Client: My target is the A-factor receptor protein from Streptomyces: MVRQERAARTRRSLIRAAAETFAEVGFVPASLTVISKRAGVSNGALHFHFANKGVLAEAVEAEAAETVRRLTESARARQGDSLQAVVDATHELMAALAQDVVVRGGFGLAGDIARRAVSPLHKEWQRWVEDSLCRAESSGALARGVPWTVAARVIVAATTGFEVLGGRDASWLSRQNITRSWELLLPLLADRRDLGTLLCAGSRPPAAAPEPSLVPEPELTPAPASAPEQAWGTFGH

My starting binder is this nanobody: QVQLQESGGGLVQAGGSLRLSCAASGSSISDGAVGWYRQAPGKQREFVAISLHDSIYYAGSVKGRFTISRDNAKNTVYLQMNSLEPEDTAVYYCNVYLDGVNYWGQGTQVTVSA

In silico complex, binder last:
């Protein structure tokens, strides 16, 4: 049991160190010696877990894919066939790219010229988006005359663009950027009856920060809690 | 290039059944999304059924009555239509989405009399 727990910790450390290294320099320049040093383990310990760099890259991709599976399954469970599932999953994917180096490294490998032919993540995301838009079409959630194939292509292209640009400028991954993008796109995609109920910012709030333990209570009346002005969708069209 | 030819349409009384076929030529459809759409007179074309990846989706109005299937060896898509209603009267179109391109058949008329 202790040996299994130590081996699992070492394996996780190697995967994270590999993901960091792949994200920084790409697949071909990445060095197993640098990865083992970053993980705080010997080259021998690395090779015990992973025969070569390709196998290590597969492990990064598999862990990233598991994270994507969990967030997409959670969005589906909450939202069923609604376009809200797609909105929620895009927000959660961008947050994962910003916050989790394994997800960032895995998607970086999916775009890497040396790995993209065999890397699963862009194809798995495309498949999930396509399935979700077919569900939306079958349930009447898409606007009439909007082909699910075109909607899927636009969403996949946009989210891949945000992922790639987000590697150099994290603002592309922000909740505000994704919300603004959905404010533009949802009126074109969603059935008019559903549009007023869709939450462009996502249906789940971001993870709450820890509550401050020592905050003086103000004696003033609370400031009114006003949402930012609604986007263009309130123009009466 | 994929070419699609529908057959099996016709006139049927309410409660009856029809089986539509769509023969594909030019390329294998085994990797494609395959589906059926319909257009009633004076209405826009609407979704009926699609087989995509490992999943099958139906419009709510046909769920439980219609079944999409495919035979990859024959490069053919089918729509079994049971318990037909006058509201099912339309031209039925076969659709294949393959390699980023949508392909459409010419359509086959289905008429359901009361």
């Amino acid at each position: 049991m202790v040996r299994q727990e130590r081996a699992a910790r070492t394996r996780r450390s190697l995967i994270r160190a590999a993901a960091e290294t792949f994200a920084e320099v790409g697949f071909v320049p990445a060095s197993l010696t640098v990865i083992s040093k970053r993980a705080g383990v010997s080259n021998g310990a690395l090779h015990f877990h992973f025969a070569n760099k390709g196998v290590l890259a597969e492990a990064v991709e598999a862990e990233a894919a598991e994270t994507v599976r969990r967030l997409t399954e959670s969005a589906r469970a909450r939202q069923g066939d609604s376009l809200q599932a797609v909105v929620d999953a895009t927000h959660e994917l961008m947050a994962a790219l910003a916050q989790d180096v394994v997800v960032r490294g895995g998607f970086g490998l999916a775009g890497d010229i040396a790995r993209r032919a065999v890397s699963p993540l862009h194809k798995e995301w495309q498949r999930w988006v396509e399935d979700s838009l077919c569900r939306a079409e079958s349930s009447g959630a898409l606007a009439r005359g909007v082909p699910w194939t075109v909607a899927a292509r636009v969403i996949v292209a946009a989210t891949t663009g945000f992922e790639v640009l987000g590697g150099r400028d994290a603002s592309w991954l922000s909740r505000q950027n994704i919300t603004r993008s959905w404010e533009l796109l949802l009126p074109l995609l969603a059935d008019r009856r559903d549009l007023g109920t869709l939450l462009c910012a996502g249906s789940r709030p971001p993870a709450a920060a820890p509550e401050p333990s020592l905050v003086p209570e103000p004696e003033l009346t609370p400031a009114p809690a006003s949402a930012p002005e609604q986007a263009w969708g309130t123009f009466g069209h | 290039q994929v070419q699609l030819q529908e057959s099996g349409g016709g006139l049927v009384q309410a409660g009856g059944s029809l089986r539509l076929s769509c023969a594909a030529s030019g390329s294998s459809i085994s990797d494609g999304a395959v589906g059926w759409y319909r257009q009633a007179p004076g209405k826009q074309r609407e979704f009926v059924a699609i087989s995509l990846h490992d999943s099958i989706y139906y419009a709510g109005s046909v769920k439980g009555r219609f079944t999409i299937s495919r035979d990859n060896a024959k490069n053919t898509v089918y729509l079994q239509m049971n318990s037909l209603e006058p509201e099912d009267t339309a031209v039925y179109y076969c659709n294949v989405y393959l390699d980023g391109v949508n392909y459409w058949g010419q359509g086959t008329q289905v008429t359901v009399s009361a």

Where do they meet?

Consultant: The site is mostly helical, including target residues R127, E130, D131, C134, R135, E137, S138, W148, T149 and R153. The binder faces it with CDR2, alongside parts of CDR1, CDR3 and the framework. Numbering is sequential along each chain, with no antibody scheme. All structures and binding outcomes here are predictions, without experimental support.

Client: The first round is Y58→R in CDR2, where the tyrosine just grazes target S138. Does the variant retain less affinity than the starting design?

Consultant: No, it is predicted to retain about the same, so the starting design remains the current lead. Arginine also only grazes S138, which suggests that neither side chain contributes much.

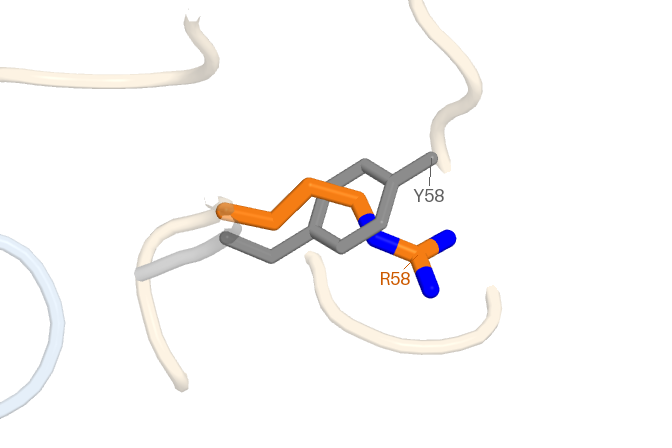
Y58→R, with the old side chain gray and the new one orange; target residues, blue in close-ups, are too distant to appear here. These views use one predicted model apiece and draw its polar contacts as dashes; the text counts only contacts that most of the models share.

Client: Binder I50 rests against target C134 and W148. Does I50→V bring about stronger binding?

Consultant: Yes, stronger binding is predicted, and this becomes the current lead. Valine, one carbon smaller, keeps C134 but gives up W148. It may let the neighbouring residues settle more comfortably, though the contacts alone don't explain the gain.

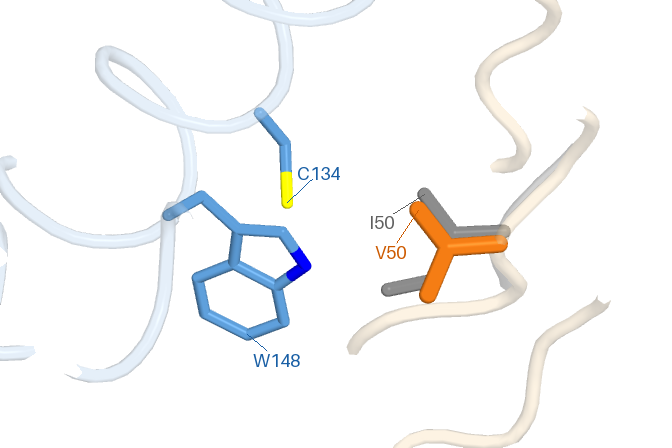
I50→V beside target C134 and W148.

Client: Binder Y57 lies against target C134 and R135, while Y58 skims S138. Does Y57→T with Y58→I compromise binding?

Consultant: Yes, severely in the predictions, and no reliable bound arrangement emerges. Threonine probably cannot cover the surface that the ring does, but the two substitutions aren't separated here.

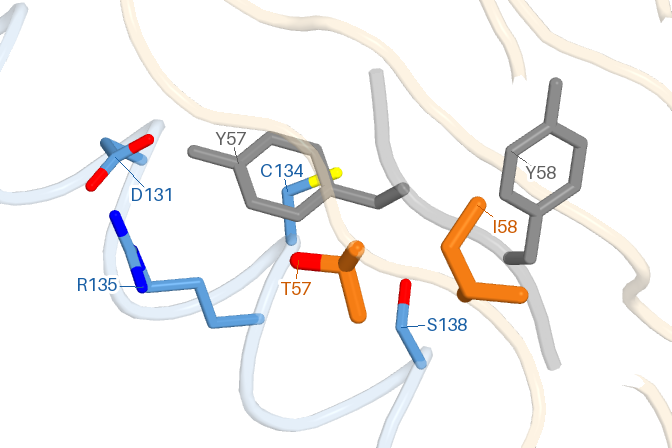
Y57→T and Y58→I with target D131, C134, R135 and S138.

Client: In CDR3, the current lead's Y97 contacts target T149. Does Y97→V improve binding?

Consultant: No, it makes predicted binding far worse. Valine hardly reaches T149, and a new hydrogen bond from binder H53 to target D131 doesn't compensate. This position seems to need tyrosine's reach or broad ring.

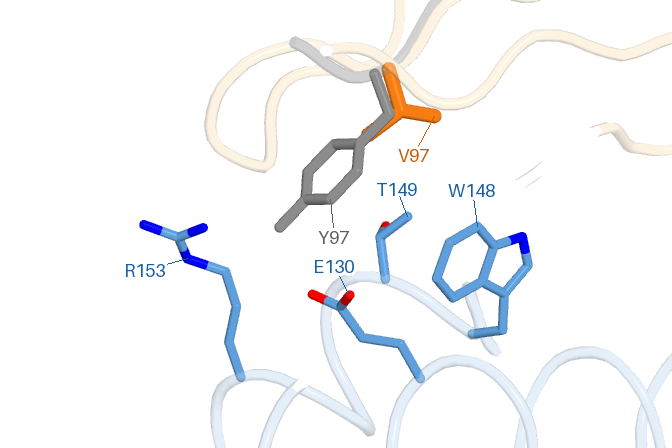
Y97→V with target E130, W148, T149 and R153.

Client: Binder L52 nestles among target E130, D131, C134 and W148. Is L52→I, combined with Y97→V beside target T149, expected to increase affinity?

Consultant: No, a large decrease is expected. I52 keeps C134 and W148, and V97 touches T149. Since Y97→V alone produces a large loss, this round says little about isoleucine.

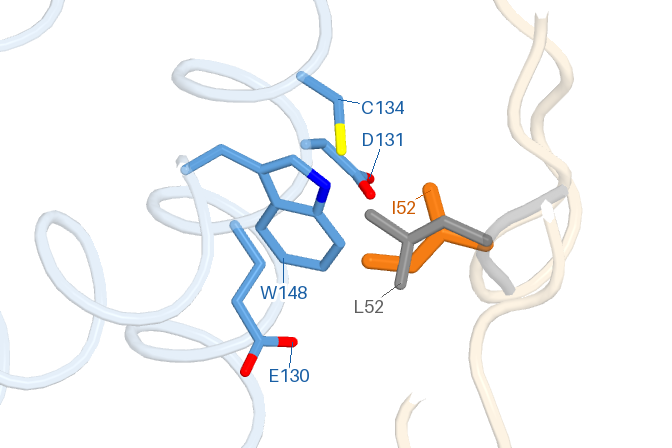
L52→I amid target E130, D131, C134 and W148.

Client: The next round pairs V50→I with H53→Y. V50 touches target C134, while H53 leans on target R127 and hydrogen-bonds to E130. Does this variant retain less affinity than the current lead?

Consultant: Yes, it is predicted to retain less, despite added contacts. Y53 keeps histidine's partners and I50 regains target W148. Binder Y37 meets target E137, and binder Y57 hydrogen-bonds to target D131 and R135. Undoing the earlier valine gain could account for the loss, so the effect of Y53 is uncertain.

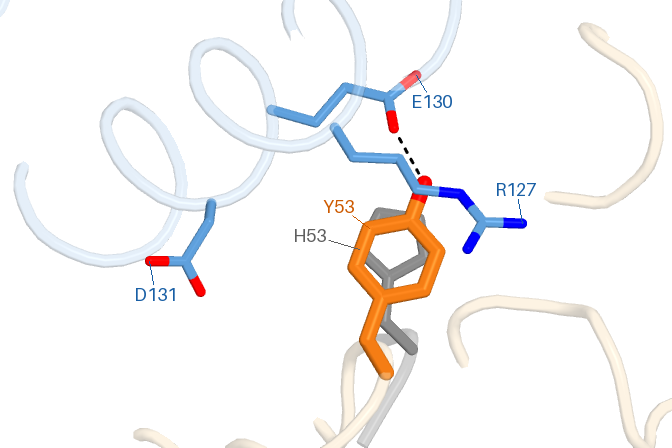
H53→Y near target R127, E130 and D131.

Client: Take L52→T and H53→D, replacing the leucine between target E130 and W148 and the histidine bonded to E130. Do they bring about stronger binding?

Consultant: No, modelled binding weakens sharply, and the binder's placement becomes uncertain. Threonine offers less nonpolar surface, and aspartate may be repelled by the target's acidic E130 and D131. Either could be responsible.

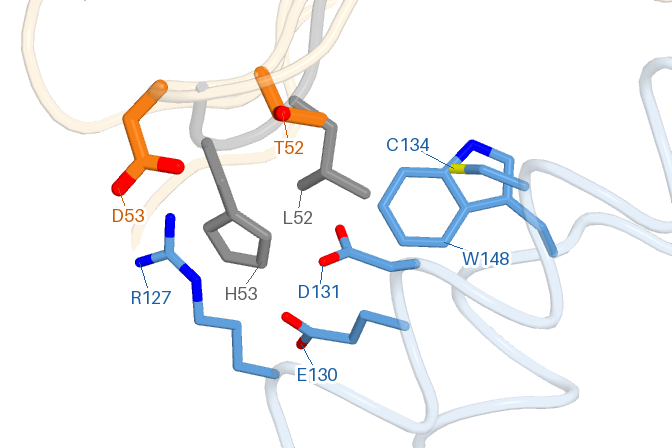
L52→T and H53→D laid onto the earlier design's pose, with target R127, E130, D131, C134 and W148.

Client: What about V50→G with Y58→G? The valine contacts target C134, and the tyrosine brushes S138. Does the pair compromise binding?

Consultant: Yes, the computed loss is large, with no trustworthy complex. Glycine removes both side chains and frees the backbone, so lost packing or a looser CDR2 could be the cause.

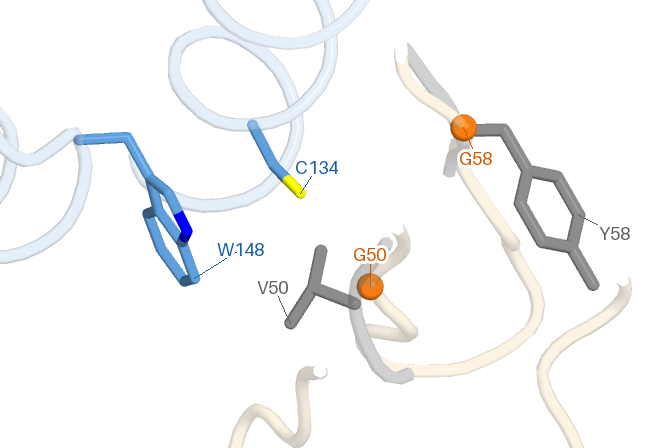
V50→G and Y58→G with target C134 and W148.

Client: L52→E changes the leucine touching target E130, D131, C134 and W148, and G100→A changes a CDR3 glycine that scarcely meets target R153. Do they improve binding?

Consultant: No, they make predicted binding much worse and leave no dependable pose. I suspect the negative charge beside E130 and D131, though the alanine's share is unknown.

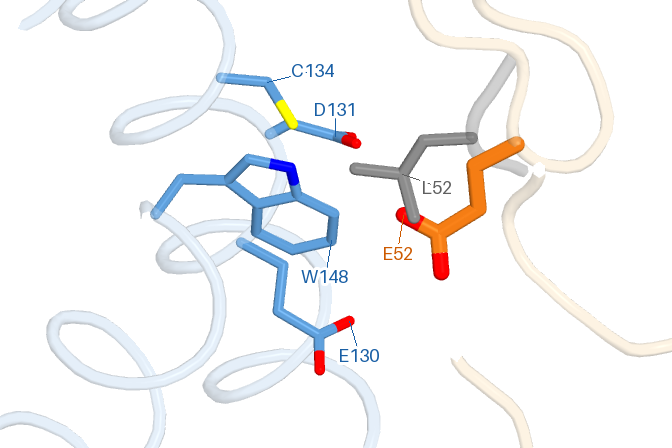
L52→E laid onto the earlier design's pose, with target E130, D131, C134 and W148.

Client: With that leucine in the same surroundings, is L52→W alone expected to increase affinity?

Consultant: No, a steep decrease is expected, and the binder cannot be placed with confidence. Tryptophan is largely nonpolar too, so the likely problem is fitting its double ring into leucine's space.

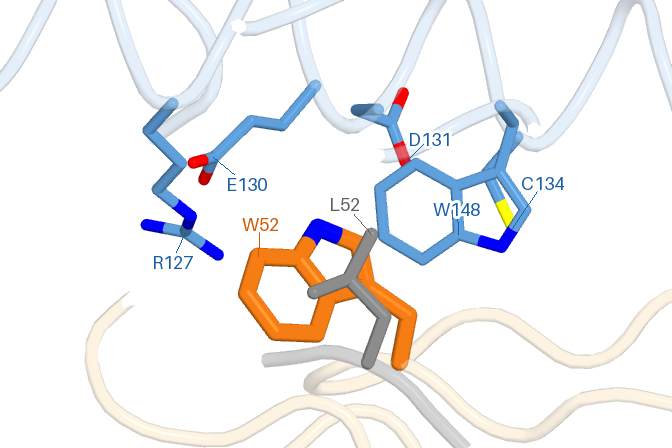
L52→W with target R127, E130, D131, C134 and W148.

Client: Now L52→I comes with Y58→R, again replacing the leucine against target E130, D131, C134 and W148 and the tyrosine near S138. Does this variant retain less affinity?

Consultant: No, it is predicted to hold more, and both substitutions join V50 in the current lead. I52 contacts C134 and W148, while R58 still only skims S138. Binder H53 now presses against target E130 and gains a hydrogen bond to D131. Isoleucine branches closer to the backbone, which may reposition its neighbour. The neutral result for Y58→R points toward I52, but that comes from a different background, so a joint effect remains possible.

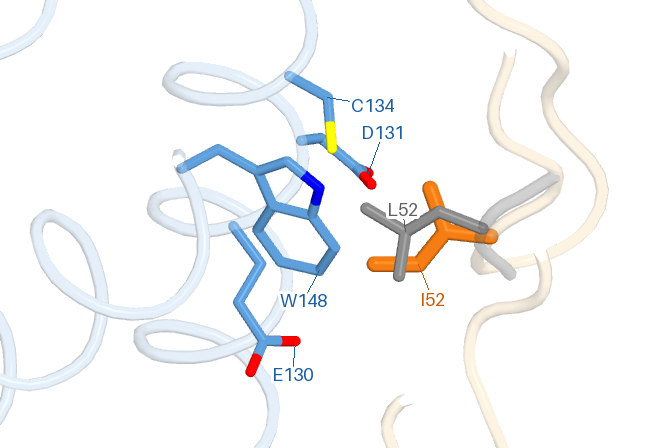
L52→I beside target E130, D131, C134 and W148.

Client: In this lead, Y57 covers target D131, C134 and R135. Does Y57→F bring about stronger binding?

Consultant: No, predicted binding weakens greatly. Phenylalanine keeps C134 and R135 but loses D131. Only the hydroxyl is removed, which suggests that a polar tip matters beside these charged target residues.

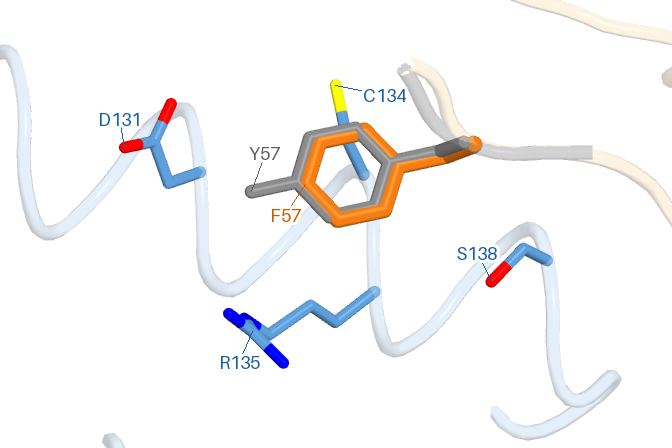
Y57→F with target D131, C134, R135 and S138.

Client: G32, in CDR1, has no consistent contact with the target. Does G32→A compromise binding?

Consultant: No, its computed binding roughly matches the current lead, which keeps glycine. Alanine makes no lasting contact either, so the extra methyl appears simply to be tolerated.

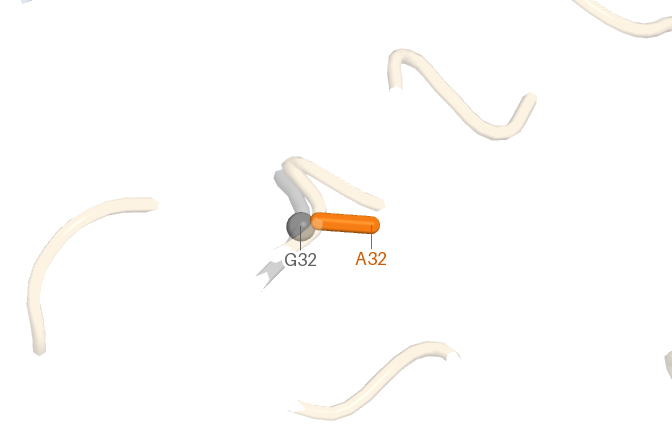
G32→A, with no target residue near enough to be drawn.

Client: Binder V50 sits against target C134. Does V50→L improve binding?

Consultant: No, it makes modelled binding far worse, with no convincing bound structure. Leucine is longer and branches farther out. Since isoleucine also trails valine, I infer a tight space suited to a small side chain branched near the backbone.

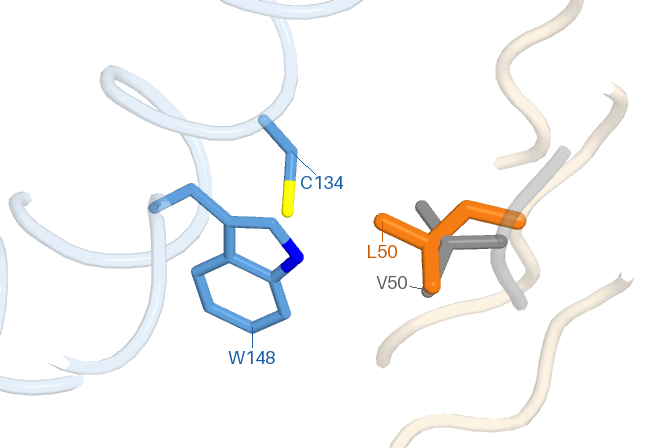
V50→L beside target C134 and W148.

Client: In the current lead, neither D54 nor S55 in CDR2 contacts the target steadily. Is D54→G with S55→K expected to increase affinity?

Consultant: Yes, an increase is expected, and both are carried forward. K55 forms a salt bridge with target D131, although it also approaches the positive R135. G54 has no stable partner, and binder Y97 loses a contact with target W148. The salt bridge plausibly outweighs those costs, but removing aspartate's charge or freeing the turn with glycine may also help.

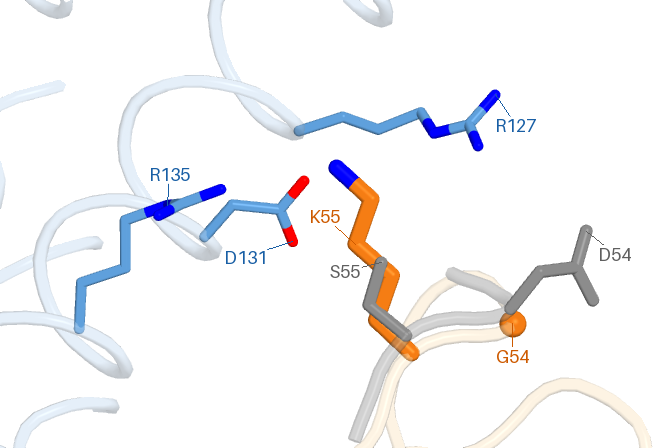
S55→K and D54→G with target R127, D131 and R135.

Client: Which design comes out best overall?

Consultant: The one carrying I50→V, L52→I, D54→G, S55→K and Y58→R. It is predicted to bind far better than the start, with a confidently modelled interface. Its sequence is: QVQLQESGGGLVQAGGSLRLSCAASGSSISDGAVGWYRQAPGKQREFVAVSIHGKIYRAGSVKGRFTISRDNAKNTVYLQMNSLEPEDTAVYYCNVYLDGVNYWGQGTQVTVSA

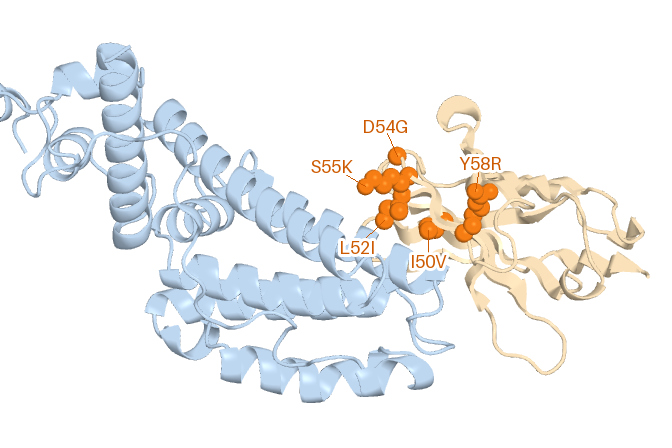
The whole final complex, with the target pale blue, the binder pale orange and side chains that differ from the start as orange spheres.

Client: So what does this target want from a binder?

Consultant: The predictions favor closely fitted nonpolar side chains at target C134 and W148. Binder V50 meets the cysteine, while I52 and A33 meet the tryptophan. Around them, the predictions favor polar partners for the target's charged helix: H53 hydrogen-bonding to E130 and D131, K55 pairing with D131, and Y57, hydroxyl intact, lying across D131, C134 and R135. In CDR3, they favor tyrosine over valine at 97, against target T149.

Binder N102 also hydrogen-bonds to T149, and binder F47 touches target E137, though these, like A33, are never varied. Binder R58 bonds to target S138 through its backbone, so its side chain may matter less.

The changes to avoid in the binder are anything longer than valine at 50, tryptophan's bulk at 52, losing the hydroxyl at 57 and shrinking 97. Acidic residues at 52 or 53, threonine at 52 or 57, and glycines at 50 and 58 also look unfavorable, although that evidence comes only from paired substitutions.